The starting design was a helical minibinder of 78 residues, and it had no reliably modelled position on its target, an N-acetyltransferase domain-containing protein from Bowmanella. All structures and binding effects described here were computed, and experiments might show something different.

Target sequence: MKHIRLAPAGNEEKGYFWRLYQQAMRGHIETQWGWDDSWQRQDFAKRWQNNDNLLLVSGRLNLGYAQVSRDSERGLYVTMLIIAPQWRNKGIGRKVLLSLLQAYQARQLELRVFRCNQQALQFYVSAGFRISAEDPEFYSLQGRAEELQAAQPAARRA

Starting binder sequence: MRTADEMAEYHIRMAEENPERLAALAESDDPYDRDGYAQLVELVERLRAASSEEREEILRRHGYFLLKFLRENSPAGR

The two are predicted to dock like this:
Amino acid sequence: MKHIRLAPAGNEEKGYFWRLYQQAMRGHIETQWGWDDSWQRQDFAKRWQNNDNLLLVSGRLNLGYAQVSRDSERGLYVTMLIIAPQWRNKGIGRKVLLSLLQAYQARQLELRVFRCNQQALQFYVSAGFRISAEDPEFYSLQGRAEELQAAQPAARRA
Amino acid sequence: MRTADEMAEYHIRMAEENPERLAALAESDDPYDRDGYAQLVELVERLRAASSEEREEILRRHGYFLLKFLRENSPAGR
């Protein structure tokens, strides 16, 4: 996979973000907590307004998207990271995390993972994140830049 | 897996135990936060009064809102 670019998305790409979000997340949410379509659309609109919305691009290929926001001078919160299904399990997620660190000159990334999504949890831990807080439904994860940069690419083979 | 009663009691407790967060939402300049606060208060009061069957329906329709809005622990944002 060539170098991944983080391309700012405009309103014309908003539908793509919504479709991918539903494809990736609706099943987890509906099974565990229920799906409120009206609120999900309002919440999506708030995330769109409150984040940098980034297409994940390699050449002419859209690999997925990320939504991020600053939570401190040196920290970046990853509100959403979705890799399109055909590009999963190819090491792209780790490359995106490293690209985010570089593009934002961030020293750490923070995010949350559903407890029920063990595959995502294993991915982030293997990428160098550690659990910084727990609650009944989520893990809060923190990844320091040096730990994310030093992590072995074994996650691509798992 | 958590029952509807366990999840209802969880949301009720979180509202009761986070008065500073609730005050911030109620006083926010963002209408999304104020409208969400009003919805949260209404849903918590309904959960307190609801039968187990009613709790299941409330949580089926609004469970993710209850989880994310008060906790801000959703992958969907803060």

The first design put lysine in place of the binder's Arg2 and serine in place of Ala76, and was predicted to be tolerated, with no real change. Both are mild substitutions in loops near the chain ends. The binder still lacked a clear position, and the starting design remained the current lead.

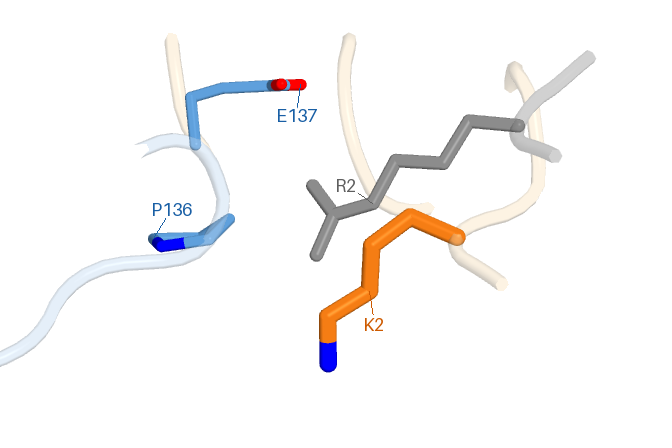
Lysine in place of binder Arg2, with target Pro136 and Glu137; in close-ups, old side chains are gray, new ones orange and target residues blue. Dashes in these pictures mark polar contacts in a single prediction; some don't hold up in repeat predictions, and the text doesn't count them.

With glutamate in place of both Tyr10, in the first helix, and Pro75, in the tail, the predicted effect was negative. The pair added negative charge and removed an aromatic ring, but with no dependable pose before or after, contacts could not explain the decline.

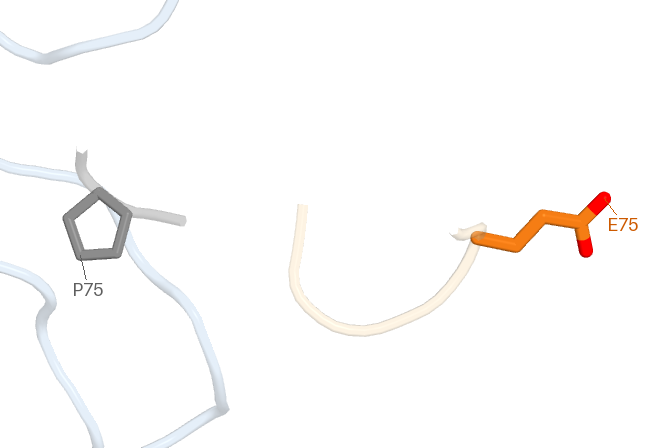
Glutamate in place of binder Pro75, with the old binder laid onto the new pose and no target residue near enough to draw.

Tyrosine in place of Asn73, together with methionine in place of Ser74, was predicted to be harmful. Larger, more hydrophobic side chains where the third helix meets the tail left the placement uncertain, and the starting design was kept.

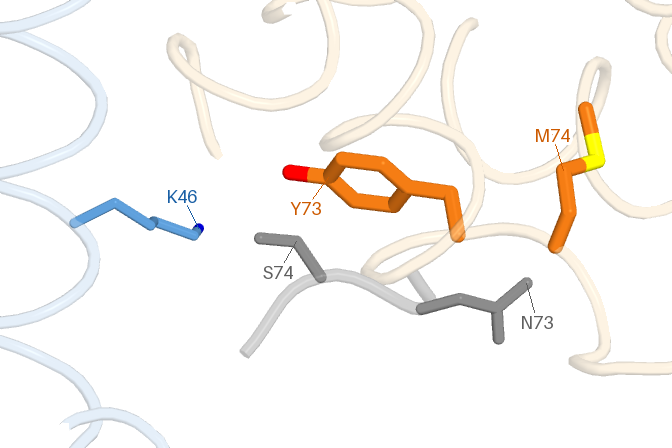
Tyrosine and methionine in place of binder Asn73 and Ser74, with target Lys46 and the old binder laid onto the new pose.

Lysine in place of both Gln39 and Pro75 was predicted to be advantageous, and this design became the current lead. The binder now had a defined pose, in which Lys39, on the second helix, formed a salt bridge with target Asp36. Lys75 made no lasting contact, so the bridge was the likelier cause, though the substitutions were not tested apart. On the third helix, binder Tyr64 nestled among target Ile29, Trp33, Trp39, Gln40 and Phe114.

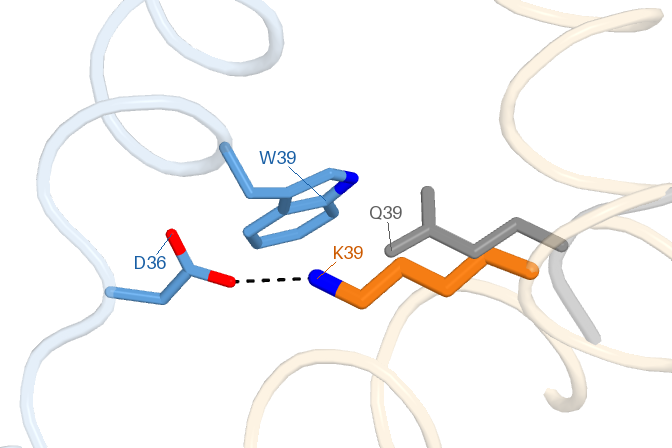
Lysine in place of binder Gln39, with target Asp36 and Trp39.

Proline in place of Arg2 and phenylalanine in place of Tyr64 had a negative predicted effect. Binder Arg2 had rested on target Pro136 and hydrogen-bonded to its backbone, although it also lay near the like-charged target Arg115. Proline cannot donate such a bond, and phenylalanine lacks the hydroxyl of Tyr64. Either loss could explain why the pose became uncertain.

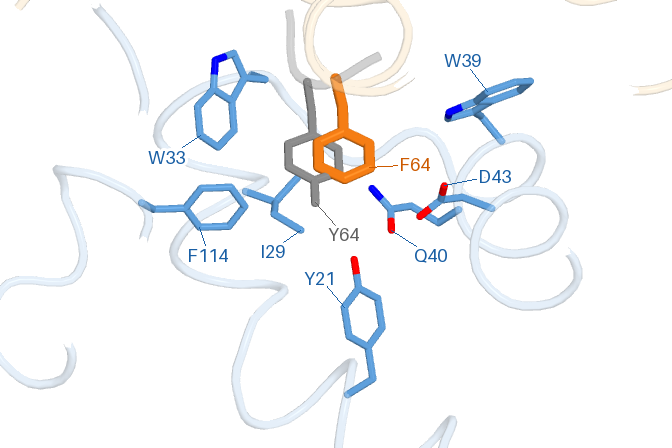
Phenylalanine in place of binder Tyr64, with target residues including Ile29, Trp33, Trp39 and Phe114.

The next design, with phenylalanine in place of Tyr10 and leucine in place of Tyr32, was predicted to be severely damaging. Binder Tyr10 had leaned on target Pro136, while Tyr32, on the second helix, had lain against target Trp39, Gln42, Asp43 and Lys46 and hydrogen-bonded to Asp43. Leucine offers neither a flat ring nor a hydroxyl, which made it the likelier reason that no clear pose remained.

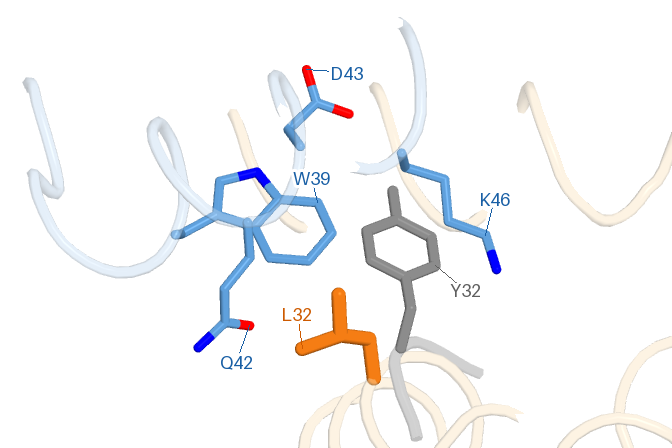
Leucine in place of binder Tyr32, with target Trp39, Gln42, Asp43 and Lys46.

Arginine in place of Tyr10, lysine in place of Arg61 and tyrosine in place of His62 were together predicted to be helpful. Arg10 kept the contact with target Pro136 and added a salt bridge to Glu137. On the third helix, Tyr62 rested against target Asp36, which histidine had only grazed, while position 61 stayed peripheral. The new contacts plausibly outweighed those that binder Arg2 and Met7 lost in the Pro136 region. All three substitutions entered the current lead.

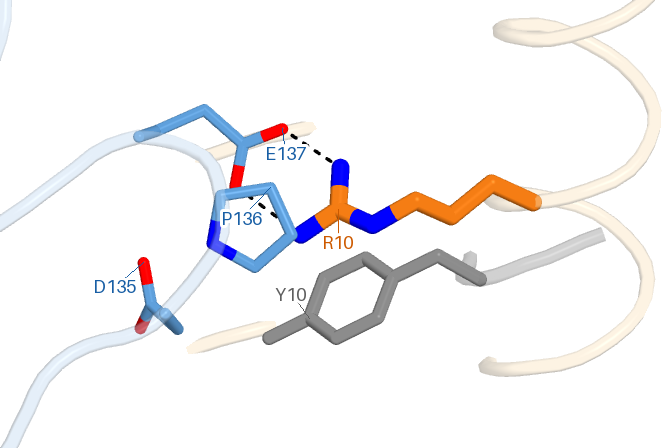
Arginine in place of binder Tyr10, with target Asp135, Pro136 and Glu137.

For lysine in place of Arg10, alanine in place of Arg71 and leucine in place of Lys75, the predicted effect was strongly negative. Binder Arg71, on the third helix, had formed a salt bridge with target Asp135 and lain against Phe138 and the like-charged Arg112. Alanine is too short and uncharged to substitute, which may explain the loss of a defined pose. Lysine retained the charge at position 10 but might have paired less well with target Glu137, and Lys75 had no regular contact to lose.

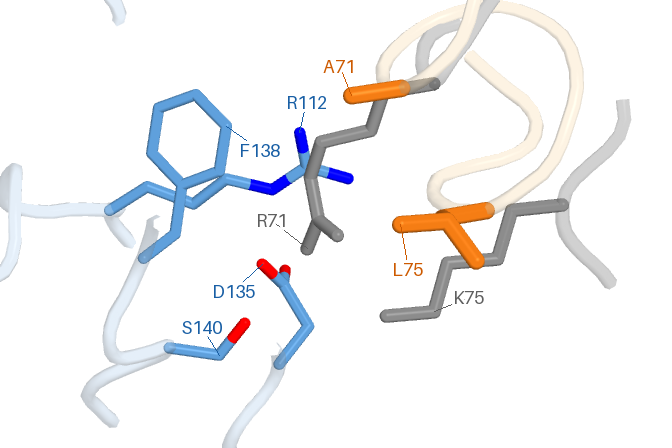
Alanine and leucine in place of binder Arg71 and Lys75, with target Arg112, Asp135, Phe138 and Ser140.

A design with arginine in place of Lys68 and aspartate in place of Glu72, both on the third helix, had a positive predicted effect and became the current lead. Glu72 had sat unfavorably near target Asp43, whereas the shorter aspartate formed a salt bridge with target Arg112. Arg68 preserved the lysine's bridge to target Asp43 and its contact with Trp39, but now lay near target Arg112 as well as Arg47. Trading repulsion for attraction at position 72 was a plausible source of the gain, showing how length can matter even when charge is unchanged.

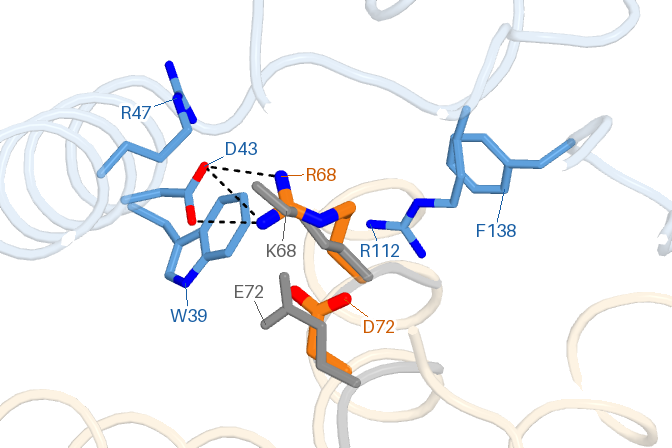
Arginine and aspartate in place of binder Lys68 and Glu72, with target residues including Trp39, Asp43, Arg47 and Arg112.

Glutamate in place of Arg10, combined with phenylalanine in place of Tyr64, was predicted to be very harmful. Glu10 still touched target Pro136, but an acid cannot form the bridge to Glu137. Phe64 kept the tyrosine's neighbors yet lost a backbone-to-backbone hydrogen bond with target Trp33, and binder Arg71 moved off target Arg112. Since that bond does not involve the hydroxyl, its loss suggested that the helix had shifted.

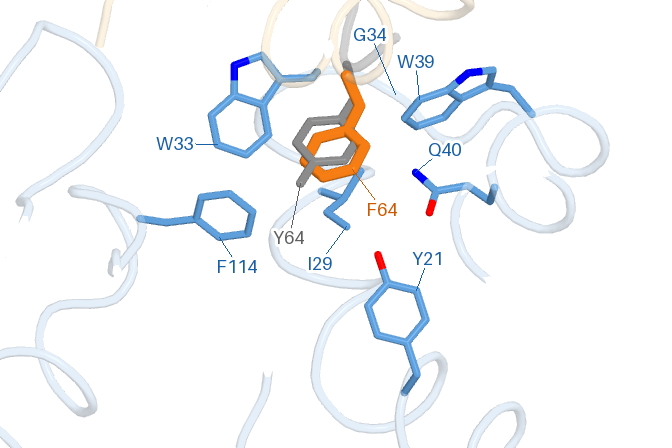
Phenylalanine in place of binder Tyr64, with target residues including Ile29, Trp33, Gly34, Trp39 and Phe114.

Arginine in place of Met7 and lysine in place of Arg60 were predicted to be highly damaging. Position 7, on the first helix, went from brushing target Glu137 to brushing Gln32 and Trp33, while position 60, on the third, stayed at the fringe of target Trp33, Gly34 and Trp35. Binder Phe69 gained contact with target Trp39, but Tyr64 again lost its backbone bond to Trp33. These small changes did not readily explain so large a drop.

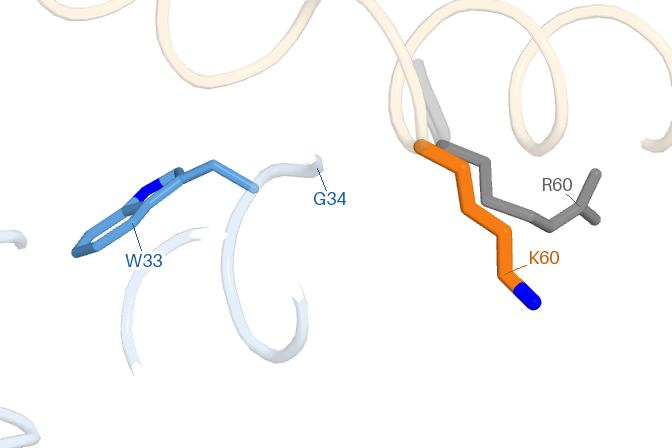
Lysine in place of binder Arg60, with target Trp33 and Gly34.

When arginine in place of Met7 was paired with alanine in place of Pro19, the predicted effect was positive, and both joined the current lead. Arg7 again only skimmed target Gln32 and Trp33, and position 19 had no persistent target contact with either residue, so the interface offered little explanation. Alanine may have suited the first helix better than proline. Comparison with the preceding design cast suspicion on Lys60, although Ala19 could instead have offset a cost of Arg7.

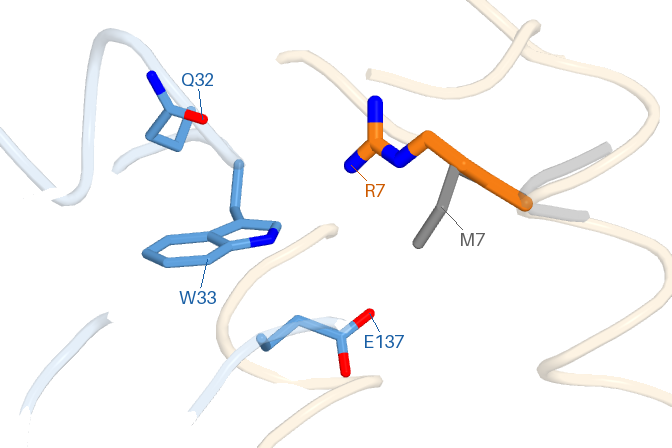
Arginine in place of binder Met7, with target Gln32, Trp33 and Glu137.

Arginine in place of Lys61, phenylalanine in place of Tyr64 and serine in place of Leu67 had a sharply negative predicted effect. Position 61 had made only glancing contacts, but binder Leu67 had fitted against target Trp33, Glu137 and Phe138, a largely aromatic surface that small, polar serine would cover poorly. No reliable pose remained. Phe64 had now appeared in three setbacks, though never alone.

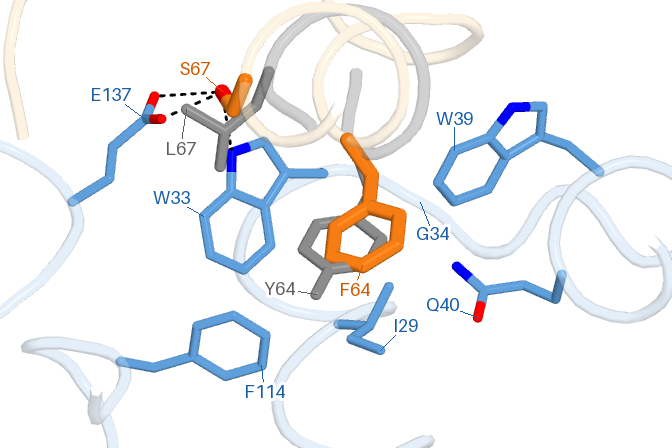
Phenylalanine and serine in place of binder Tyr64 and Leu67, with target residues including Trp33, Trp39, Phe114 and Glu137.

Aspartate in place of Leu59, along with glutamate in place of Arg68, was predicted to be very damaging. Binder Leu59 had scarcely reached target Trp33 and Gly34, although an acid there might have disturbed the binder's own core. Reversing the charge at position 68 would turn the salt bridge with target Asp43 into repulsion. The binder lost its defined position, even though target Arg47 and Arg112 might have seemed to invite an acid.

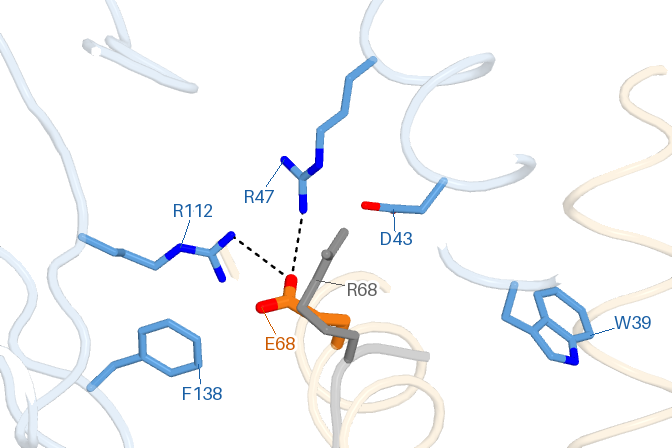
Glutamate in place of binder Arg68, with target residues including Trp39, Asp43, Arg47 and Arg112.

With glutamine in place of Lys39, arginine in place of Lys61 and tyrosine in place of Arg71, the predicted effect was strongly negative. Gln39 lost the salt bridge to target Asp36, and Arg61 remained marginal. Tyr71 lay against target Arg112, Asp135 and Phe138 and hydrogen-bonded to Ser140, but gave up the bridge to Asp135. Binder Tyr32 and Tyr62 also stopped pressing on target Asp43 and Asp36, respectively. The new contacts apparently could not make up for the lost charge pairs.

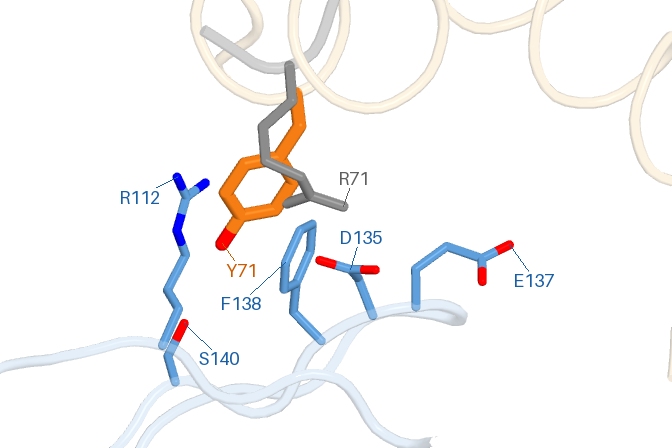
Tyrosine in place of binder Arg71, with target residues including Arg112, Asp135, Phe138 and Ser140.

Glutamine in place of Arg7 and lysine in place of Phe65 were predicted to be severely harmful, and the pose became uncertain. Binder Arg7 had been only lightly engaged with target Gln32 and Trp33, whereas Phe65, on the third helix, had packed against target Trp39. Exchanging that ring for a flexible, charged side chain was the more probable cause.

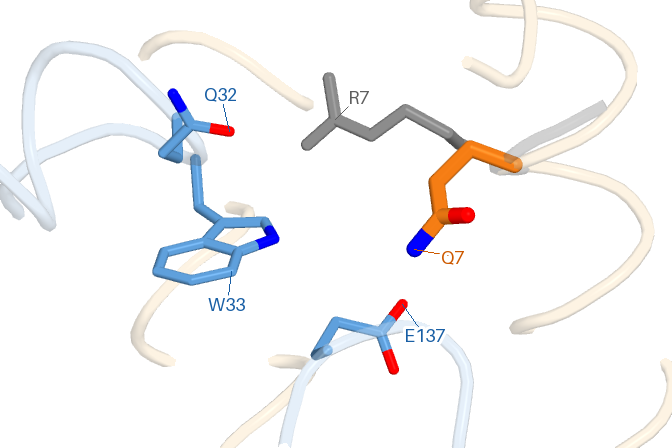
Glutamine in place of binder Arg7, with target Gln32, Trp33 and Glu137 and the variant laid onto the earlier design's pose.

The best design overall was the one that introduced Arg7 and Ala19, also carrying Arg10, Lys39, Lys61, Tyr62, Arg68, Asp72 and Lys75. It was predicted to bind far better than the starting design, with a confidently modelled interface.

Final binder sequence: MRTADERAERHIRMAEENAERLAALAESDDPYDRDGYAKLVELVERLRAASSEEREEILRKYGYFLLRFLRDNSKAGR

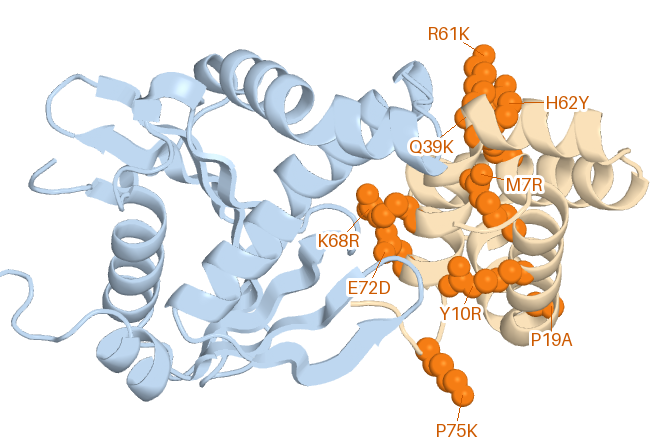
The final complex, with the target pale blue, the binder pale orange and side chains that differ from the start as orange spheres.

For this target, the predictions favor a helix that covers the aromatic surface around target Trp33, Trp39, Phe114 and Phe138. On the binder, that means tyrosine at 64, an aromatic ring at 65 and a hydrophobic side chain at 67, with the backbones of Gly63 and Tyr64 hydrogen-bonded to target Trp33. Binder tyrosines at 32 and 62 extend the contact to target Asp43 and Asp36.

Around this center, the predictions favor matched charges: binder Arg10 with target Glu137, Lys39 with Asp36, Arg68 with Asp43 and Arg71 with Asp135. Short acids at binder positions 30 and 72 meet target Lys46 and Arg112. They disfavor acids at binder positions 10 and 68, neutral residues at 39 and 71, removing the hydroxyl at 64 or the ring at 32, and polar residues at 65 and 67. Because every design combined substitutions, each of these preferences remains an inference.